Biochemist: The target is a DUF6795 domain-containing protein from Thalassolituus, possibly just one domain of it. Its sequence is: MFGFGNKSEERHVTSSPIEGRIFENGIPVSNARIVRKVRSNINQDWVLEEFKTDDNGYFNLPIKEEVYSLGLTQFVSATQIDIEINGQLVNFWYSNNSRGHLYSEFGGAALENLICELTNEEIIINGDGYGILTKCLWSNMPKTSDTTDN

The starting binder is a nanobody, numbered sequentially along its chain: QVQLQESGGGLVQAGGSLRLSCAASGRTASKLTIGWFRQAPGKEREFVATVSWSSGETVYADFVKGRFTLSRDNAKNMVYLQMNSLKPEDTAVYYCGATITNTVVNGDVLFHYWGQGTQVTVSS

This is the structural model for those sequences.
Amino acid sequence: MFGFGNKSEERHVTSSPIEGRIFENGIPVSNARIVRKVRSNINQDWVLEEFKTDDNGYFNLPIKEEVYSLGLTQFVSATQIDIEINGQLVNFWYSNNSRGHLYSEFGGAALENLICELTNEEIIINGDGYGILTKCLWSNMPKTSDTTDN
Amino acid sequence: QVQLQESGGGLVQAGGSLRLSCAASGRTASKLTIGWFRQAPGKEREFVATVSWSSGETVYADFVKGRFTLSRDNAKNMVYLQMNSLKPEDTAVYYCGATITNTVVNGDVLFHYWGQGTQVTVSS
């Protein structure tokens, strides 16, 4: 039995795996709660998952997938990732995935050597079918542009 | 860090016009797609129109095509919604929202930043 009961249903990646380390002013944010919130245009209520950083500020959030029957509906998902600092959630990552493929919200590849610093200003990286708003940097990140098309 | 502020709402008679404004501020505001949504009491927020800061491309909901016109002023980071031929059914709180992608949107799931809303009331 290799199929599921509705053959029009398709798996979509709503949030690709993310791992990295997170700092506040150069100090690892250790043993801290991380909240990942995910929703899509098909399932528009936020679904929350909790994770924790280790002693070195390392975190590892697994893949999240959902099975939909889209028909002609365009797939879109949003991921927000927050970390708890002194009892308050602080956002450090927000991304959109319009393709529903693994790593498509990152521009096509896993994030390598992801380092997040809470004191960074947010940057925007966008391209065809995706957008990222983040306080993180990674070694294979797409080239960013600060030039505006005013 | 992005902030959005709507203005221009008010009371107008059916058949009248209003122009809503959305002021976007913040370092990254020039890289955002701005959209208008509306929410009537007891209903879900619904898409009205979007415009990209980078391309100027506009998309309208089917129900407002031909009556509303979206325009932008990149120098001021302003987006305007000219609403003509208003109907009582257009009564709602109008919100501007901003998203980090230029993808065509059929709902608010992509929008990360929101203004406080401005009331539009269309009387018969």
């Amino acid at each position: 039995m290799f199929g599921f009961g509705n053959k029009s249903e398709e798996r979509h990646v709503t949030s690709s795996p993310i791992e990295g380390r997170i700092f506040e002013n150069g100090i690892p944010v250790s043993n801290a709660r991380i909240v990942r919130k995910v929703r899509s245009n098909i399932n528009q209520d936020w679904v929350l998952e909790e994770f924790k950083t280790d002693d070195n500020g390392y975190f590892n959030l697994p893949i999240k997938e959902e099975v939909y029957s889209l028909g002609l509906t365009q797939f879109v998902s949003a991921t927000q990732i927050d970390i708890e600092i002194n009892g308050q959630l602080v956002n450090f990552w927000y991304s959109n995935n319009s393709r529903g493929h693994l790593y498509s919200e990152f521009g096509g590849a896993a994030l390598e050597n992801l380092i997040c610093e809470l004191t960074n200003e947010e940057i925007i990286i966008n391209g065809d079918g995706y957008g990222i708003l983040t306080k993180c940097l990674w070694s294979n990140m797409p080239k960013t542009s600060d030039t505006t098309d005013n | 860090q992005v902030q959005l502020q709507e203005s221009g709402g008010g009371l107008v008679q059916a058949g009248g016009s209003l122009r809503l404004s959305c002021a976007a501020s913040g370092r990254t505001a020039s890289k955002l797609t701005i959209g208008w949504f509306r929410q009537a009491p007891g209903k879900e927020r619904e898409f009205v129109a979007t415009v990209s800061w980078s391309s100027g491309e506009t998309v309208y909901a089917d129900f407002v095509k031909g009556r509303f016109t979206l325009s932008r002023d990149n120098a001021k980071n302003m987006v305007y919604l000219q609403m003509n031929s208003l109907k009582p059914e257009d009564t709602a709180v109008y919100y501007c929202g901003a998203t980090i992608t230029n993808t065509v949107v059929n709902g608010d799931v992509l929008f990360h930043y929101w203004g406080q809303g401005t009331q539009v009331t269309v009387s018969s």

Where does it sit?

Structural biologist: Mostly against strands, including those bearing target Y94 and I124 to L133, with loop residues such as V76 and E121 alongside. All structures and binding changes here are computed, with nothing measured.

Biochemist: Binder V109, in CDR3, rests against target R39, S40, N41 and V76. Would you classify V109->Y as enhancing, reducing or neutral for affinity?

Structural biologist: Reducing, by prediction. No reliable pose emerges, so the new contacts are unknown, but a tyrosine ring may be too bulky for that spot.

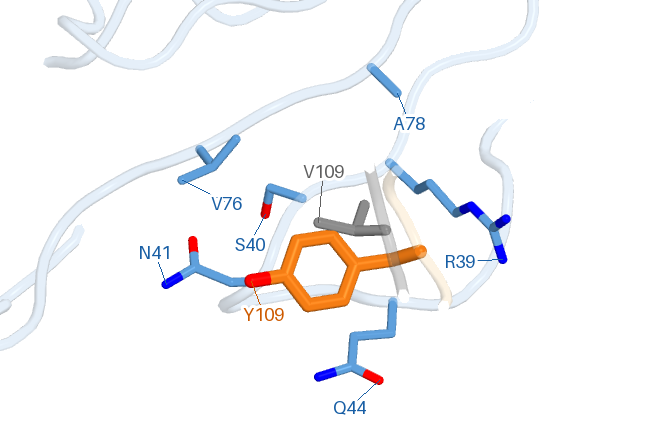
V109->Y near target R39, S40, N41 and V76, with the old side chain gray, the new one orange and target residues blue. The close-ups each come from a single predicted structure, whose polar contacts are dashed; only those that persist from model to model count as bonds in the text.

Biochemist: Binder S30, in CDR1, has no stable contact. Should I expect S30->L to leave binding intact or change it?

Structural biologist: Leave it intact, as modelled. Leucine finds no partner either. Elsewhere, binder T103 gains a hydrogen bond to the target's G129 backbone, while binder D108 loses its salt bridge to R39 and binder Y113 leaves L133.

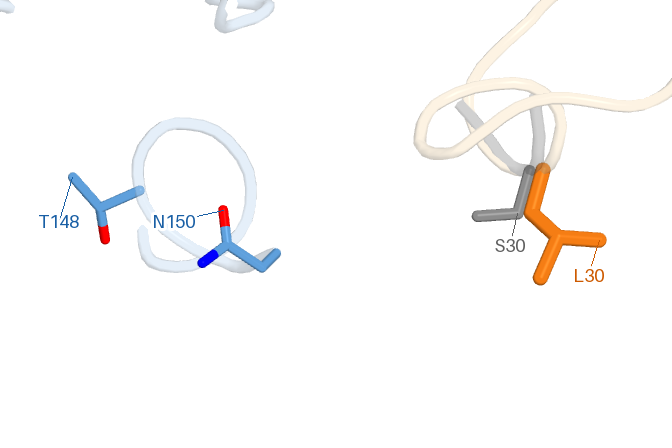
S30->L with target T148 and N150.

Biochemist: Binder I100, in CDR3, nestles among target Y94, I124, G131, I132 and L133, and its backbone hydrogen-bonds to N126. If I drop I100->K from the panel, do I miss a better binder?

Structural biologist: No, drop it; predicted binding declines. The variant has no dependable pose. Burying a charge in this largely hydrophobic patch is probably costly.

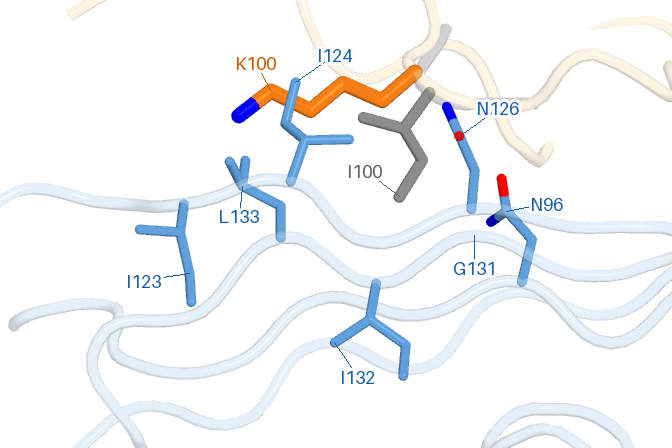
I100->K laid onto the earlier design's pose, with target I124, N126, I132 and L133.

Biochemist: Binder K31, in CDR1, forms a salt bridge with target D146. True or false: K31->N would cost some binding.

Structural biologist: False; modelled binding is retained. Asparagine hydrogen-bonds to the target's S145 backbone instead. Either that compensates or the salt bridge contributes little.

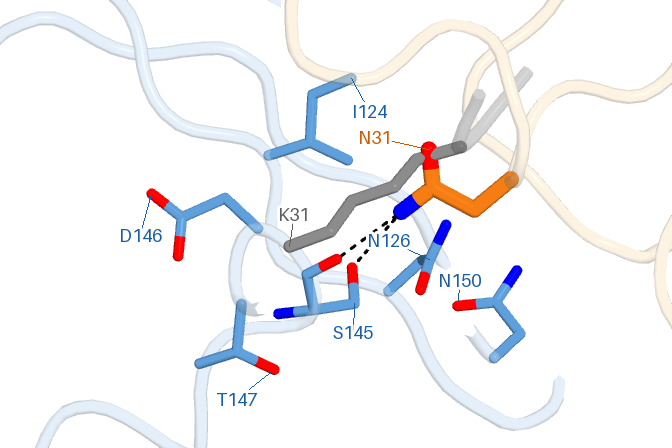
K31->N with target S145, D146 and T147.

Biochemist: Binder H112, in CDR3, lies against target Y94. Would the H112->R variant lose grip?

Structural biologist: No, its predicted grip tightens greatly, making it the current lead. Arginine keeps the Y94 contact and adds a hydrogen bond to target N91, probably thanks to its longer reach and donor-rich tip. Binder T101 also gains a hydrogen bond to N96. The D108 salt bridge to R39 and the Y113 contact with L133 disappear, so neither looks essential.

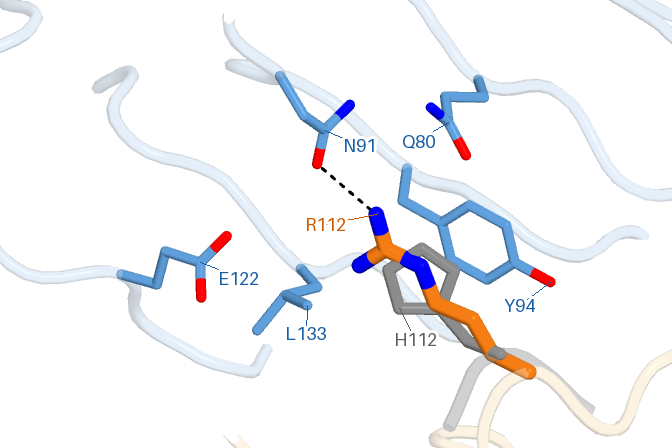
H112->R with target Q80, N91 and Y94.

Biochemist: Take that CDR3 threonine, hydrogen-bonded to target N96. Is binding diminished in the T101->M variant?

Structural biologist: No, it is predicted to improve, and this becomes the current lead, carrying R112 along. Methionine lies across target N96, G129 and Y130, and that broader, flexible nonpolar contact seems to outweigh the lost hydrogen bond. Binder N102 also picks up a hydrogen bond to N126, and binder V109 reaches S77.

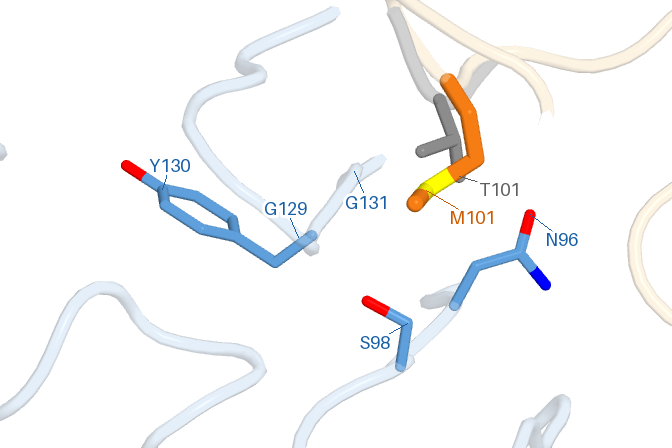
T101->M with target N96, G129 and Y130.

Biochemist: How would you classify T28->P + K31->I + I100->T + V109->Q? In CDR1, T28 contacts target I124, and K31 now only grazes I124 and T147. I100 fills its hydrophobic patch, and V109 sits by R39 and V76.

Structural biologist: Strongly affinity-reducing, by prediction, with no trustworthy pose. Making both CDR3 side chains polar could undermine their packing, and proline could distort CDR1, but no single mutation can be blamed.

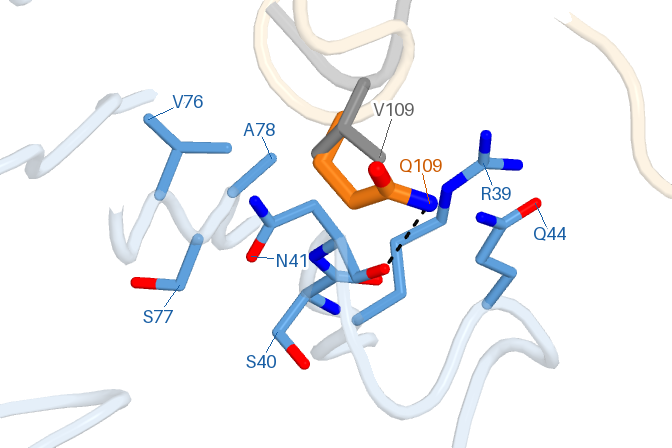
V109->Q, one of this step's mutations, with target R39, S40, V76 and S77.

Biochemist: Given binder K31's glancing contact with target I124 and T147, should I expect K31->R to change binding?

Structural biologist: Expect it to stay intact. Arginine skims the same residues, which suggests a peripheral position with little to gain from another positive side chain.

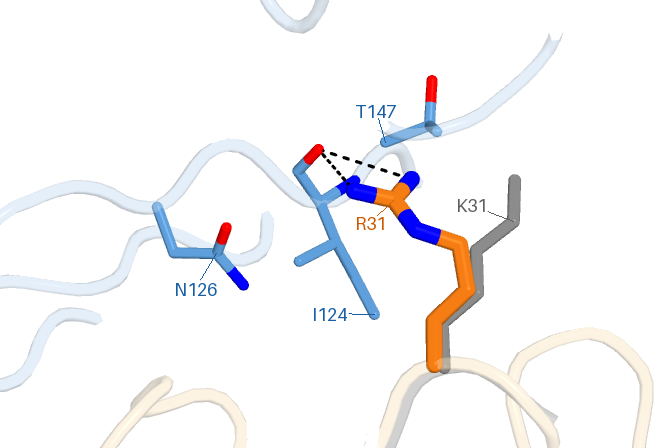
K31->R with target I124, N126 and T147.

Biochemist: Binder N102, in CDR3, touches and hydrogen-bonds to target N126. Would skipping N102->T mean missing a better binder?

Structural biologist: No, it is predicted to bind about the same. Threonine stays against N126 without the hydrogen bond, so that bond appears dispensable, perhaps because water can replace it.

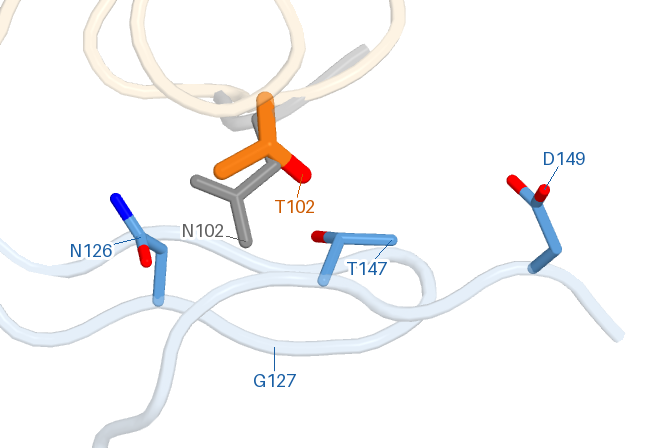
N102->T with target N126 and G127.

Biochemist: Binder V109 currently contacts target R39, S40, N41, Q44, V76 and S77. True or false: V109->I would cost some binding.

Structural biologist: False; computed binding holds. Isoleucine keeps those neighbors except N41. The spot apparently accommodates a slightly larger branched side chain, though tyrosine fares poorly.

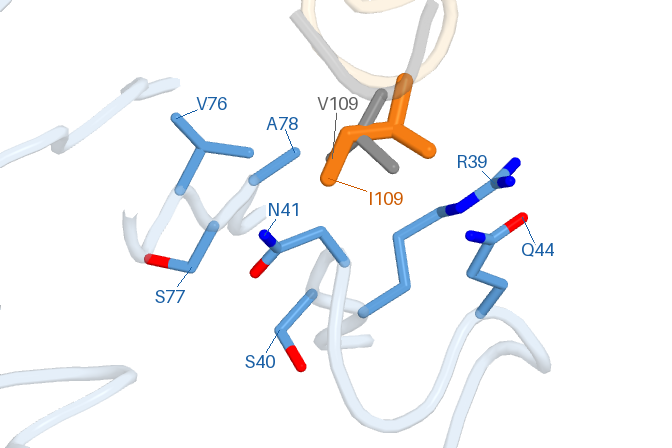
V109->I with target R39, S40, Q44, V76 and S77.

Biochemist: Would R27->W + D108->N + L110->I + Y113->L lose grip? R27, in CDR1, has a salt bridge to target E121 and a hydrogen bond to the E122 backbone. In CDR3, L110 contacts V76 and N96, D108 brushes R39 and Q44, and Y113 brushes L133.

Structural biologist: Yes, the modelled grip loosens sharply. The pose shifts: W27 lies against target E122 and I124, I110 trades N96 for S40, S77 and A78, N108 skims N41 and V76, and L113 has no lasting partner. Binder W53 and V105 find new contacts, but T28 leaves I124 and V109 leaves R39. Losing the salt bridge or reshaping position 110 could be responsible; this step can't separate the causes.

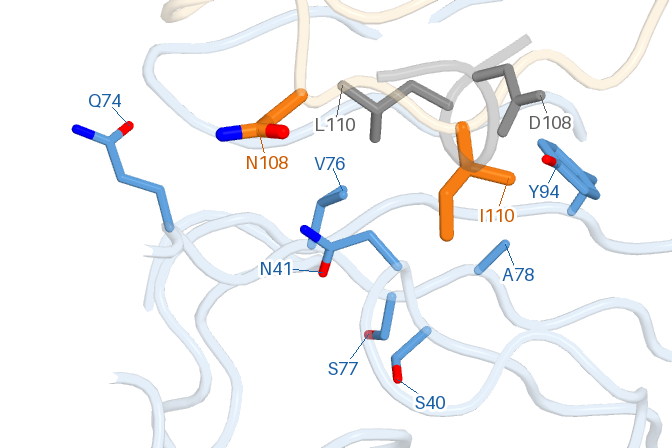
L110->I + D108->N with target S40, N41, V76, S77 and A78.

Biochemist: Is binding diminished in I100->V + M101->L + V109->I + R112->H? I100 and V109 occupy their usual patches, M101 covers target N96, G129 and Y130, and R112 lies on Y94, now hydrogen-bonding to both Q80 and N91.

Structural biologist: Yes, greatly diminished in the prediction. Histidine touches target Y94 and L133 but makes neither hydrogen bond. V100 loses Y94, L101 loses G129, and I109 keeps only R39, S40 and N41. Binder N102 leaves N126, while L32 and Y113 gain contacts. I suspect R112->H most, since it undoes a large gain, but the others may contribute.

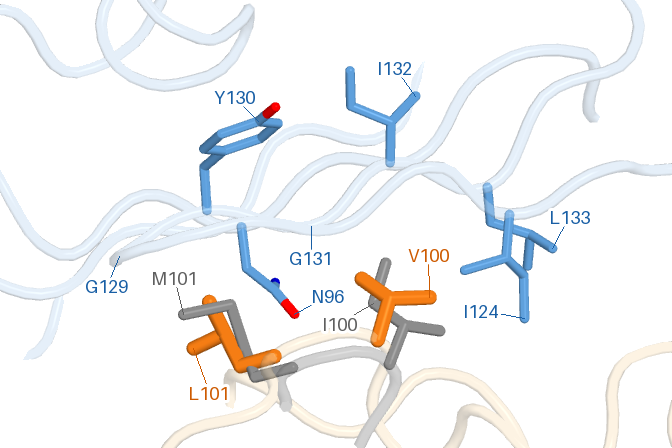
I100->V + M101->L with target N96, I124, Y130 and L133.

Biochemist: Binder D108 makes only marginal contact with target R39 and Q44. How would you classify D108->E?

Structural biologist: Neutral, as computed. Despite its extra length, glutamate settles on no target residue, so an acid here seems to add little.

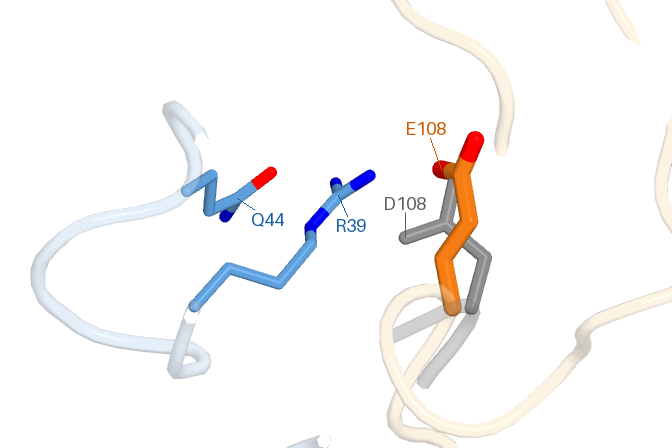
D108->E with target R39 and Q44.

Biochemist: Back to binder N102 and its hydrogen bond to target N126. Should I expect N102->S to change binding?

Structural biologist: No, predicted binding stays intact. Serine only grazes target N126 and G127. Together with threonine, it suggests that several small polar residues serve equally well.

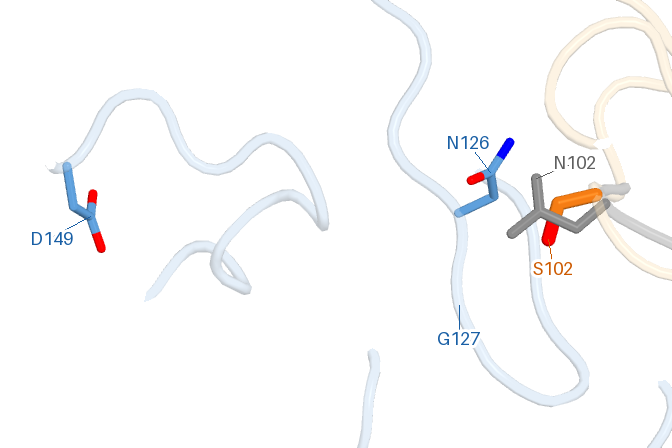
N102->S with target N126 and G127.

Biochemist: I'm tempted to drop I100->V alone, which trims the binder side chain lying among target Y94, I124, G131, I132 and L133. Would I miss an improvement?

Structural biologist: No, modelled binding is about the same. Valine keeps Y94, G131 and the backbone bond to N126, and touches N96, but lets go of I124, I132 and L133. Binder R112 loses its bond to Q80. Binder L32 meets I124 and K31 meets D146, perhaps compensating. A smaller hydrophobic residue seems acceptable where lysine is not.

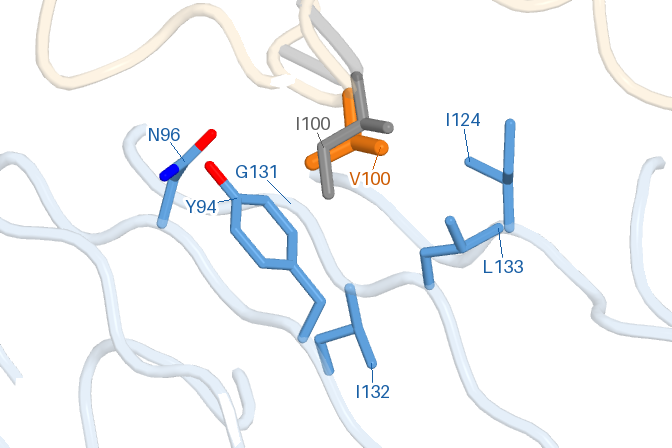
I100->V with target Y94, N96, I124 and G131.

Biochemist: True or false: T28->L + K31->R + T99->S + V109->I would cost some binding. T28 contacts target I124, K31 skims I124 and T147, T99 in CDR3 skims N96, and V109 sits by R39 and V76.

Structural biologist: False; it gains predicted binding and becomes the current lead. L28 rests on I124, R31 and S99 remain marginal, and I109 keeps valine's neighbors except N41. Leucine may suit the hydrophobic I124 better than threonine, and K31->R and V109->I are each neutral alone. However, neither T28->L nor T99->S is isolated, and the similar contacts don't settle the credit.

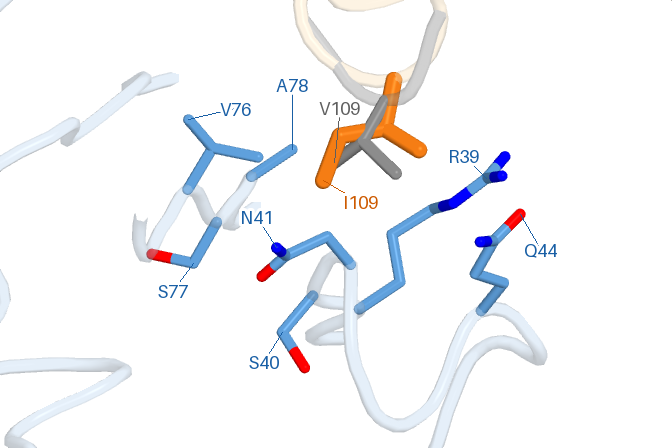
V109->I, one of this step's mutations, with target R39, S40, V76 and S77.

Biochemist: Binder T103, in CDR3, has no persistent contact in the current lead. Would T103->D lose grip?

Structural biologist: No, its predicted grip stays the same. Aspartate lands near the like-charged target D128 without an evident penalty, possibly because solvent screens the repulsion.

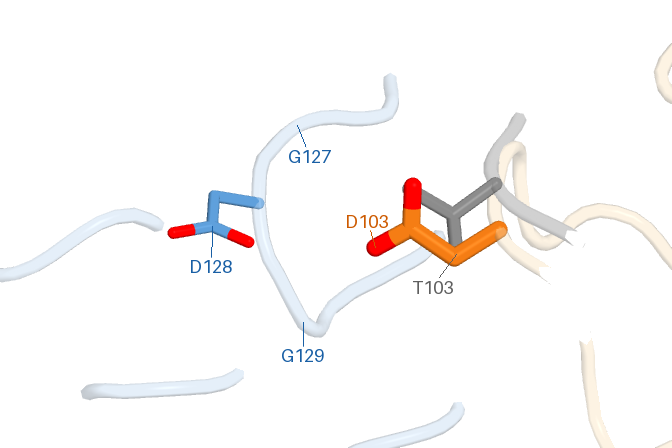
T103->D with target G127, D128 and G129.

Biochemist: Binder F111, also in CDR3, makes no sustained target contact. Is binding diminished in F111->Y?

Structural biologist: No, it is undiminished and unimproved in the prediction. Tyrosine also stays clear of the target, presumably leaving its hydroxyl nothing to engage there.

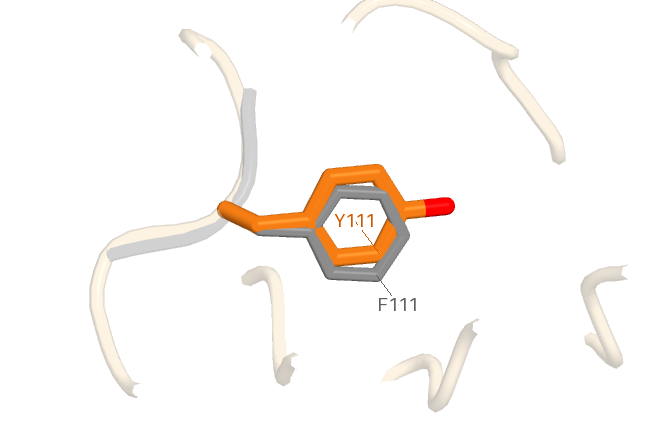
F111->Y, with no target residue close enough to draw.

Biochemist: Which design comes out best overall?

Structural biologist: The one carrying T28->L + K31->R + T99->S + T101->M + V109->I + H112->R. It has a confidently modelled interface and is predicted to bind far better than the start. Its sequence is: QVQLQESGGGLVQAGGSLRLSCAASGRLASRLTIGWFRQAPGKEREFVATVSWSSGETVYADFVKGRFTLSRDNAKNMVYLQMNSLKPEDTAVYYCGASIMNTVVNGDILFRYWGQGTQVTVSS

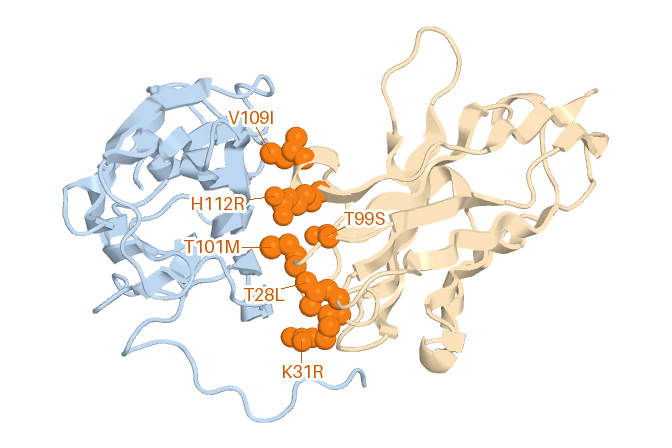
The whole final complex, with the target pale blue, the binder pale orange and side chains that differ from the start as orange spheres.

Biochemist: So what does this target want from a binder?

Structural biologist: The predictions favor an interface carried mainly by CDR3. The clearest gains come from arginine at binder position 112, lying on target Y94 and hydrogen-bonding to Q80 and N91, and methionine at 101, covering N96, G129 and Y130. They favor isoleucine or valine at 100, in the patch by Y94 and G131, and at 109, beside R39 and V76.

The best design also places L110 against target V76 and N96, L28 against I124, and R27 in a salt bridge with E121, although those positions only ever change alongside others. Binder positions 30, 31, 102, 103, 108 and 111 tolerate the single mutations tried, without predicted gain.

The predictions argue against lysine at 100, a bulky ring at 109 and histidine in place of R112. More tentatively, they discourage making 100 and 109 polar together, or replacing R27 and L110 at once.